A nanobody against RNA polymerase subunit sigma from Amycolatopsis, one replacement at a time

The target is RNA polymerase subunit sigma from Amycolatopsis, and the sequence shown may be only one domain of it.

Target sequence: METAEKLCVHPSETCGAAVADAVAGDPAAIDRLIAAVRPSVVRYCRARIGKHGDGFGPADEVAQEVCISVLTALPTRRDDGSFRAFVYEIAHQRVGEAVGAGDGLGAFVRELPEIEREVVVLRVAVGLSAEQTAEAMGSTLSAVRQIQHRAMKHLRG

Starting nanobody, with residues numbered sequentially along the chain: QVQLQESGGGLVQAGGSLRLSCAASGRIGSIWVMGWFRQAPGKEREFVAAINWSGGRTNYADSVKGRFTISRDNAKNTVYLQMNSLKPEDTAVYYCAAVDLAAPGLEWNYWGQGTQVTVSS

Predicted complex (target, then binder):
């Protein structure tokens, strides 16, 4: 929750300046950007990939790869887009490339239609608001609420 | 908020059967999955089986598939674990757990106190 709020919840915030400094190669800005992004990315990857054995090693490896991909893609990022959407798209792609098969709880979430799974993961596991989830997914608040309702019905049966 | 109470553990000979029960009470309206974990001495707690609220979907650890069956009684808010063809390796404390859709994270939010299952040779 707190980390998600630090990912530029509002267009009027100075997130663009922090991103610009990181694009320019400022080591302190890079460190601050990754510190802001990593907790949400870790939660997302863990929710999608799950536990293997006694830990989240595989999921955390993918989360690290996502953070590196965010830094690598920063110079080509369009300034007029949502940074949250940018990070989400990279995380979603990297997890989709990874074989994300946990046992137990993950099996039920994997059985959801993709859009329902993503809304549940962002809303519940990552802790984004409905507005933040809509921003991340390029959707609307109304659509996110409808999708979440359907997902919750699906999960309970 | 949600209380889980296991029962049905005990001593049983290898090849035998045992049925565990887990009664849920409290604010259960947002619970969507219940399940069982187990922990043998000196080992990490491991997933055994899970069932969604309606009972229509189940999931099992490979080590118990075909021998254990999870089920539920909606009228009693109770989940059962039928354990057949028991092996000494099944000896553990068995924990009931539940997942709450209203809580942050997709994780097992509530846990019972555990019930001992001992399988003798």
């Amino acid at each position: 929750m707190e980390t998600a709020e630090k990912l530029c919840v509002h267009p009027s915030e100075t997130c663009g300046a922090a991103v610009a400094d990181a694009v320019a190669g400022d080591p302190a800005a890079i460190d601050r950007l990754i510190a802001a992004v990593r907790p949400s990315v870790v939660r997302y990857c863990r929710a999608r990939i799950g536990k293997h054995g006694d830990g989240f090693g595989p999921a955390d490896e993918v989360a690290q790869e996502v953070c590196i991909s965010v830094l690598t893609a920063l110079p080509t990022r369009r300034d007029d887009g949502s940074f949250r959407a940018f990070v989400y798209e990279i995380a979603h792609q990297r997890v989709g490339e990874a074989v994300g098969a946990g046992d137990g709880l993950g099996a039920f979430v994997r059985e959801l239609p993709e859009i329902e799974r993503e809304v549940v993961v962002l809303r519940v596991a990552v802790g984004l608001s409905a507005e933040q989830t809509a921003e991340a997914m390029g959707s609307t608040l109304s659509a996110v609420r409808q999708i979440q309702h359907r997902a919750m019905k699906h999960l309970r049966g | 908020q949600v209380q889980l109470q296991e029962s049905g553990g005990g001593l049983v000979q290898a090849g035998g059967s045992l049925r565990l029960s887990c009664a849920a009470s409290g604010r259960i309206g947002s619970i969507w999955v219940m399940g069982w974990f187990r922990q043998a001495p000196g080992k990490e707690r491991e997933f055994v089986a899970a069932i969604n609220w309606s009972g229509g979907r189940t999931n099992y650890a490979d080590s118990v598939k075909g021998r254990f069956t999870i089920s539920r009684d909606n009228a009693k808010n109770t989940v059962y674990l039928q354990m057949n063809s028991l092996k000494p390796e099944d000896t553990a404390v068995y924990y009931c757990a539940a997942v709450d859709l209203a809580a942050p994270g997709l994780e097992w939010n509530y846990w019972g106190q555990g019930t001992q299952v001992t399988v003798s040779s």

Every structure here, and every effect on binding, is computed; none has been measured in an experiment.

The first mutant carries V99T, a replacement in CDR3 of the nanobody. Model output for V99T: essentially unaltered binding to the target. The parent, meaning the best design so far, therefore stays as it is. V99 rests against L105 of the target, and T99 does the same. Threonine is close to valine in size, which probably explains why the contact survives the added hydroxyl. Elsewhere, the binder's E44 no longer sits close to the target's D54, a residue of like charge, yet no predicted gain comes with that change.

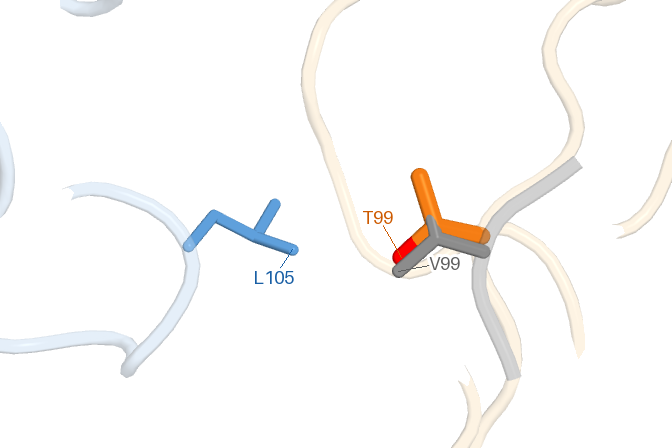
Close-up of V99T, with the old side chain in gray, the new one in orange and target residue L105 in blue. The close-ups each come from a single predicted structure, whose polar contacts are dashed; the text counts only contacts that most of the models share.

The next mutant tests W53L in CDR2. Should W53L be adopted, the target is expected to be held far more weakly, so W53 is kept. In the parent, this tryptophan lies against R156 of the target. With leucine, the model finds no placement it can trust, so there are no new contacts to read. A plausible reason is that leucine, smaller and not aromatic, cannot replace the broad surface that tryptophan offers to the arginine.

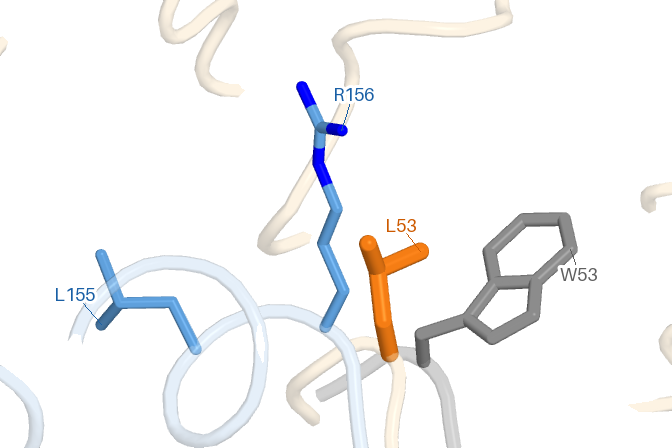
Close-up of W53L, with target residues L155 and R156.

V33I is a replacement in CDR1 that adds a single carbon to the side chain. V33I vs. the parent, in predicted binding: a tie, and the parent is unchanged. Valine touches F108 of the target, and so does isoleucine. Both are nonpolar and similar in size, which likely accounts for the small effect. The binder's L106 loses its contact with V120 of the target, at no visible cost in the prediction.

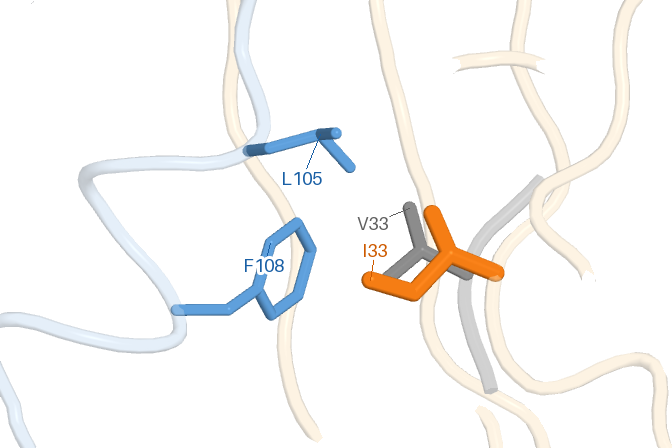
Close-up of V33I, with target residues L105 and F108.

I28L swaps one nonpolar side chain for another of equal size, near the start of CDR1. The model says I28L strengthens the interface with the target, by a plain margin, and L28 is carried forward into the parent. Before the change, I28 makes only slight contact with R156 of the target. Afterwards, the backbone of residue 28 forms a hydrogen bond to R156. The leucine side chain itself gains no listed contact, so the benefit, if real, probably comes through the backbone. Why leucine should favor that bond, the contacts do not say.

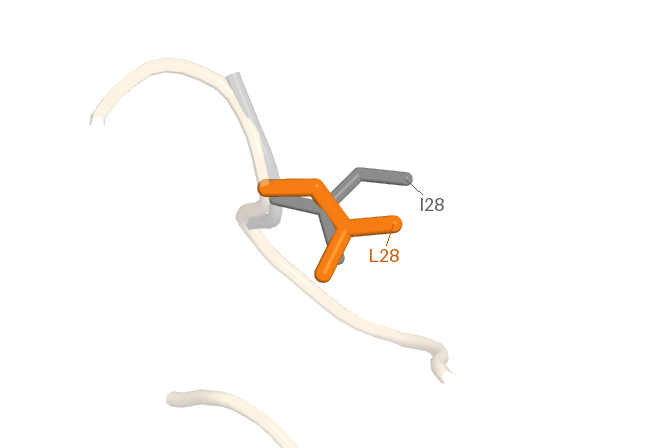
Close-up of I28L; no target residue is close enough to be drawn.

S54V, in CDR2, is made on the parent that now carries L28. Flag on S54V: possible affinity loss, and a large one by the model's estimate. The parent keeps its serine. S54 shares a backbone-to-backbone hydrogen bond with R156 of the target and sits against G157. V54 merely touches R156. The disturbance spreads into CDR1, where I31 loses its own backbone hydrogen bond to R156 and W32 lets go of L105 and R156. W32 does pick up V109 and a side-chain hydrogen bond to the backbone of L155, and V33 reaches L105, but these gains do not rescue the prediction. Valine is bulkier than serine and nonpolar, which may be what this close, backbone-led contact cannot accept.

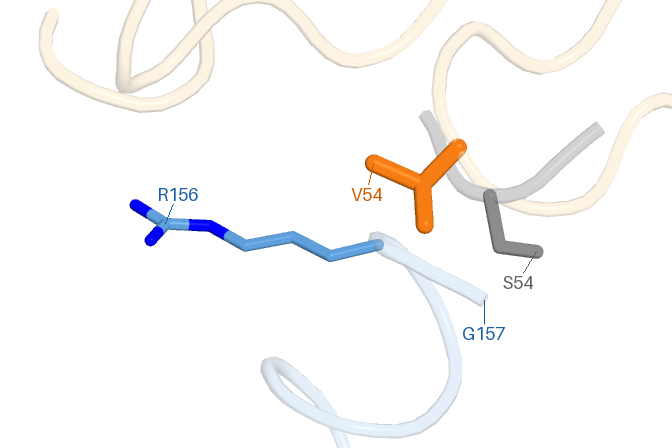
Close-up of S54V, with target residues R156 and G157.

V99I returns to the CDR3 position where threonine was tried. Model output for V99I: severely impaired binding to the target, so V99 remains in the parent. The valine rests against L105 of the target; with isoleucine, the model gives no dependable placement of the complex. Threonine, about as large as valine, is predicted to be harmless here, while the larger isoleucine is not. That comparison suggests a limit on size more than a demand for a purely nonpolar side chain.

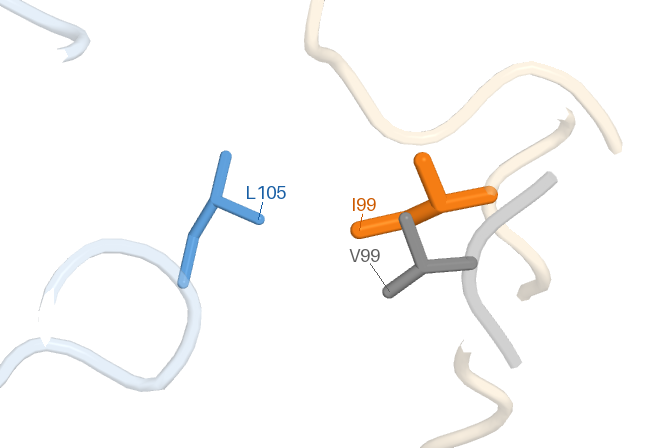
Close-up of V99I, with target residue L105.

R57H replaces a positively charged side chain in CDR2. Should R57H be adopted, the target is predicted to be held more weakly, and the parent keeps R57. The arginine lies along F108 and E111 of the target and forms a salt bridge with E111. The histidine still touches both residues, but the salt bridge is gone. Histidine is mostly uncharged at neutral pH, so the likely cost is the lost attraction to a negatively charged partner.

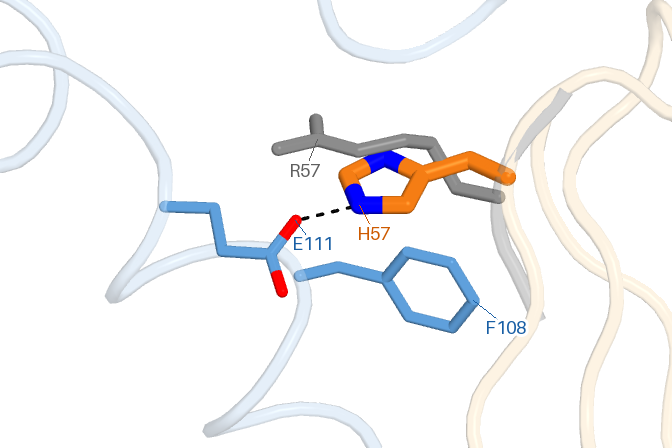
Close-up of R57H, with target residues F108 and E111.

G29S puts a small polar side chain in CDR1 where the parent has none. G29S vs. the parent, in predicted binding: a tie, so the glycine stays. The backbone of G29 forms a hydrogen bond to R156 of the target, and the backbone of S29 does likewise. Because the contact does not depend on a side chain, adding a small one probably matters little.

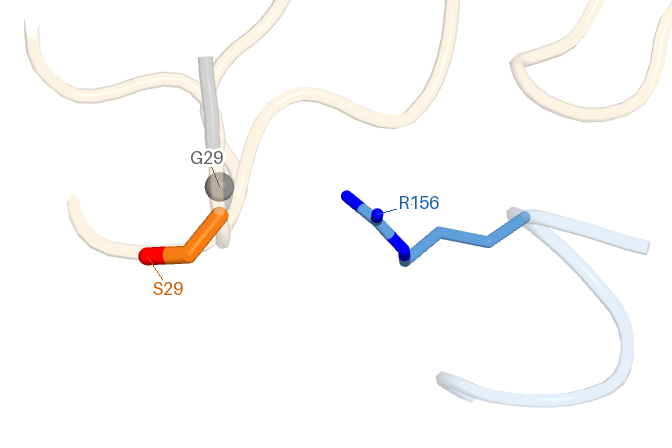
Close-up of G29S, with target residue R156.

W32Q exchanges a large aromatic side chain in CDR1 for a smaller polar one. The model says W32Q leaves the interface with the target about as strong as before, and W32 remains in the parent. The tryptophan touches L105, F108, L155 and R156 of the target, while the glutamine keeps only L155 and R156. Meanwhile the binder's L106 takes up contacts with L105 and V109 and gives up V120. This rearrangement may offset what the tryptophan leaves behind. At the least, the prediction does not show a need for an aromatic ring at position 32.

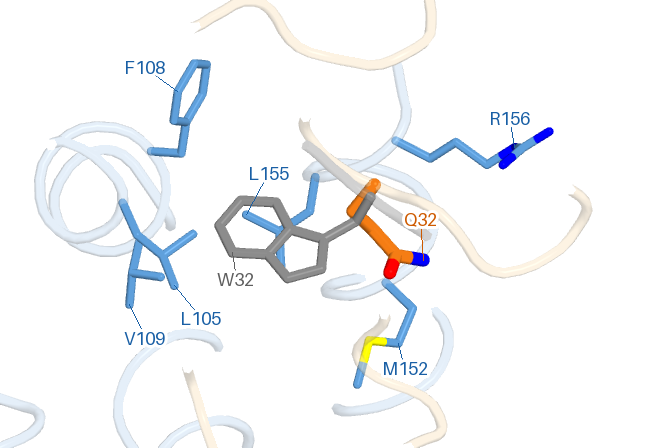
Close-up of W32Q, with target residues L105, F108, V109, M152, L155 and R156.

N52A trims a polar CDR2 side chain down to a methyl group. Flag on N52A: possible affinity loss, again predicted to be large, and the parent retains N52. The asparagine side chain makes a hydrogen bond to the backbone of L155 in the target and also rests against F108. With alanine, the model does not commit to a binding arrangement. Alanine's side chain cannot form hydrogen bonds and covers less surface, so either loss could contribute.

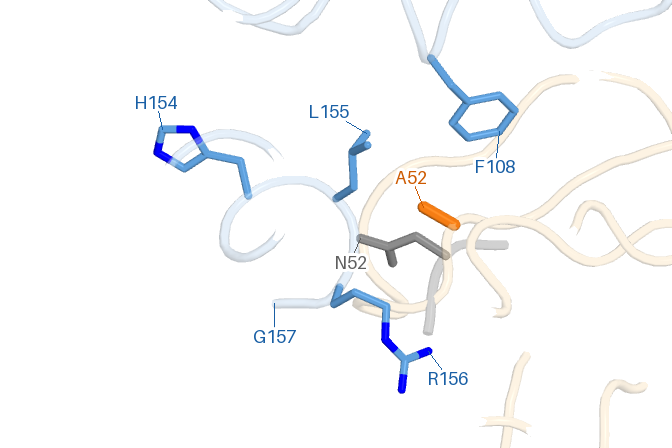
Close-up of N52A, with target residues F108, H154, L155, R156 and G157.

L106Y places an aromatic ring and a hydroxyl in CDR3. Model output for L106Y: heavily impaired binding to the target, and the parent keeps leucine. L106 sits among V120, V124 and A125 of the target, all nonpolar. No trustworthy placement emerges for the tyrosine. A compact nonpolar side chain matches such surroundings, and tyrosine is probably too large, too polar or both.

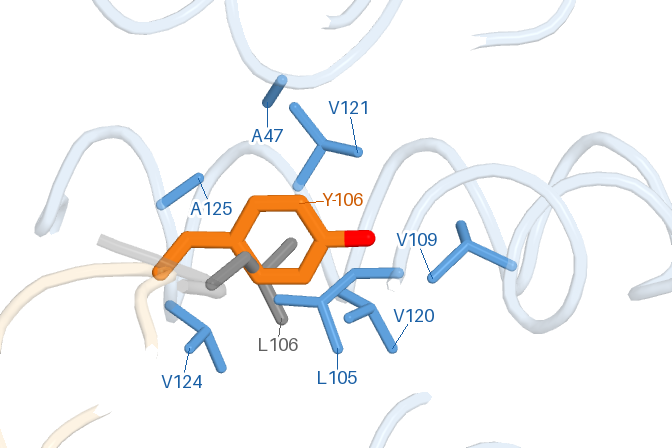
Close-up of L106Y, with target residues A47, L105, V109, V120, V121, V124 and A125.

W32V returns to position 32 in CDR1, this time with a small nonpolar side chain. Should W32V be adopted, the target is predicted to be held far more tightly, and V32 joins L28 in the parent. Like the glutamine tried earlier, valine keeps L155 and R156 of the target and gives up L105 and F108. Around it, the binder's L106 gains L105, while N52 exchanges its side-chain hydrogen bond to the backbone of L155 for contact with R156. L106 also gained L105 in the glutamine mutant, so that shift alone does not explain the difference. One inference that fits all three side chains is that this spot prefers one both small and nonpolar: tryptophan is nonpolar but large, and glutamine is smaller but polar.

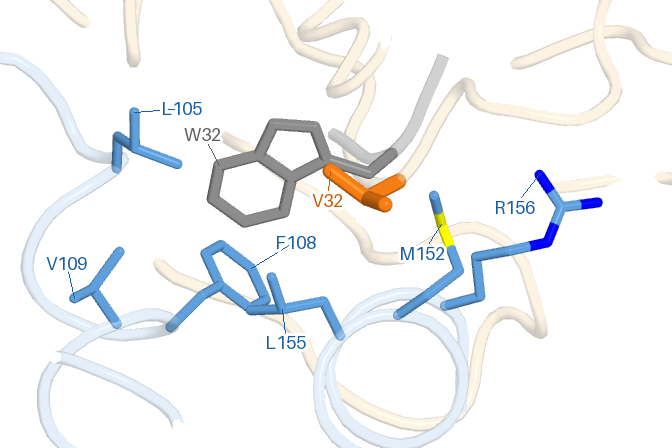
Close-up of W32V, with target residues L105, F108, V109, M152, L155 and R156.

N59S shortens a polar side chain in CDR2. N59S vs. the parent, in predicted binding: a tie, and N59 stays. The asparagine side chain forms a hydrogen bond to the backbone of G104 in the target and touches A107 and F108. Serine keeps only F108. The contacts do not explain why losing the others costs so little; perhaps neither contributes much in the model.

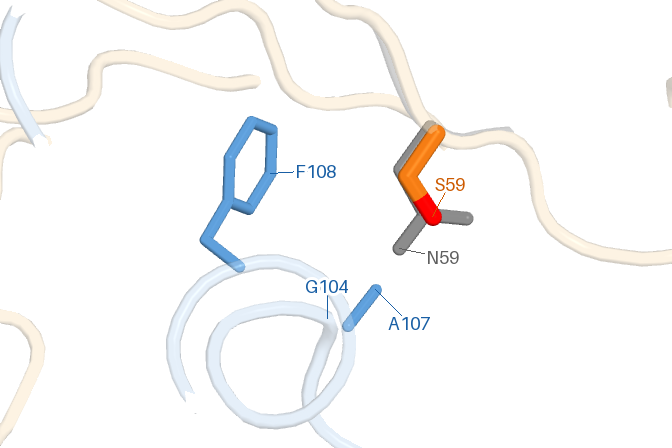
Close-up of N59S, with target residues G104, A107 and F108.

V33Y revisits the CDR1 position where isoleucine was tried, now with a far larger aromatic side chain. The model says V33Y weakens the interface with the target, and the parent keeps V33. Valine touches only F108 of the target, whereas tyrosine reaches L105, F108 and L155. Its neighbors pay for this: N52 loses F108 and R156, though its side chain regains a hydrogen bond to the backbone of L155, and L106 loses L105. The likeliest reading is that the added bulk crowds residues that were already well placed.

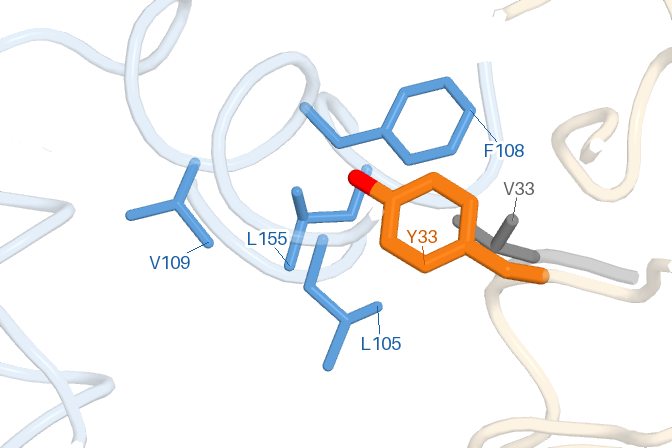
Close-up of V33Y, with target residues L105, F108, V109 and L155.

G29Q gives position 29 of CDR1 a longer polar side chain than the serine tried before. Flag on G29Q: possible no-op for affinity, with predicted binding about the same, and the parent is unchanged. The backbone hydrogen bond from residue 29 to R156 of the target is present before and after. The glutamine side chain adds no listed contact, which fits the flat result.

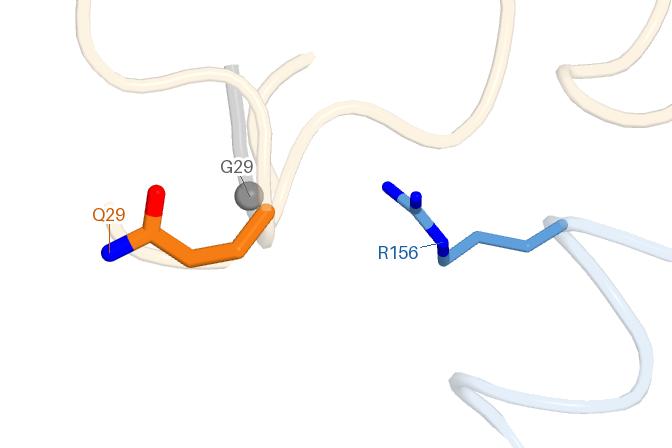
Close-up of G29Q, with target residue R156.

G105L adds a sizable nonpolar side chain to a CDR3 glycine. Model output for G105L: impaired binding to the target, so G105 is kept. The glycine shares a backbone-to-backbone hydrogen bond with V124 of the target. With leucine that bond disappears, and the new side chain lies against R43 instead. Leucine's bulk probably prevents the close backbone approach that glycine allows, and a nonpolar side chain gains little from a charged arginine.

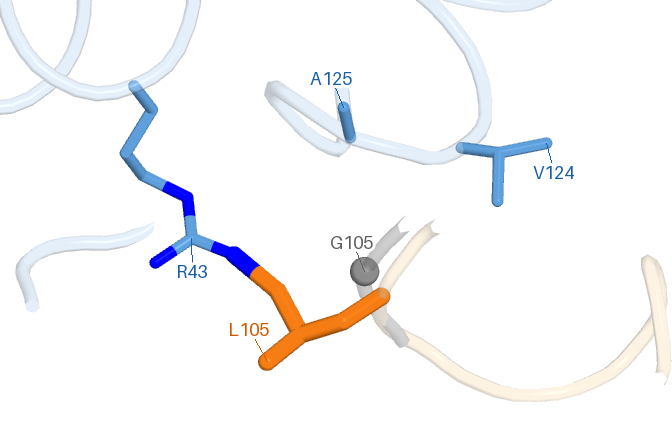
Close-up of G105L, with target residues R43, V124 and A125.

The best design overall is the parent as it now stands, the starting nanobody with I28L and W32V. It is predicted to bind far better than the start. Each replacement was predicted to help when it was added, but W32V was only tried with L28 already in place, so its effect without L28 is unknown.

Best design: QVQLQESGGGLVQAGGSLRLSCAASGRLGSIVVMGWFRQAPGKEREFVAAINWSGGRTNYADSVKGRFTISRDNAKNTVYLQMNSLKPEDTAVYYCAAVDLAAPGLEWNYWGQGTQVTVSS

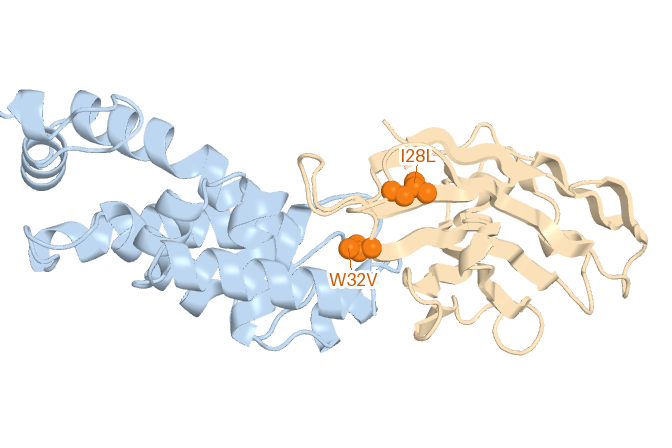
The whole final complex, with the target in pale blue, the binder in pale orange and the side chains that differ from the start shown as orange spheres.

What does this target want from a binder? The predictions favor a CDR1 whose backbone meets R156 of the target: residues 28, 29 and 31 all form hydrogen bonds to it in the best design. Leucine is preferred to isoleucine at 28. Position 29 tolerates glycine, serine or glutamine, as its contact comes from the backbone. At 32, a small nonpolar side chain is favored over a large aromatic or a polar one. At 33, valine or isoleucine serves equally well against F108, while tyrosine appears too large.

In CDR2, the predictions favor keeping W53 as a broad aromatic surface against R156, and S54 as a small residue whose backbone can also bond there. R57 should keep its positive charge to pair with E111. N52 is best left as asparagine, although alanine was tested only while W32 was still present. N59 looks more forgiving, since serine is predicted to do as well.

In CDR3, position 99 accepts valine or threonine against L105 but apparently not the larger isoleucine. G105 should stay free of a bulky side chain so that its backbone can reach V124. L106 suits the nonpolar patch formed by L105, V120, V124 and A125, where tyrosine is predicted to fail.

The general cautions are to avoid adding bulk where backbones meet, removing the charge opposite E111, or judging a replacement by its number of contacts, since V33Y touches more of the target and is still predicted to bind less well. One question remains open: E44 lies near D54, which has the same charge, but no replacement at 44 was tried.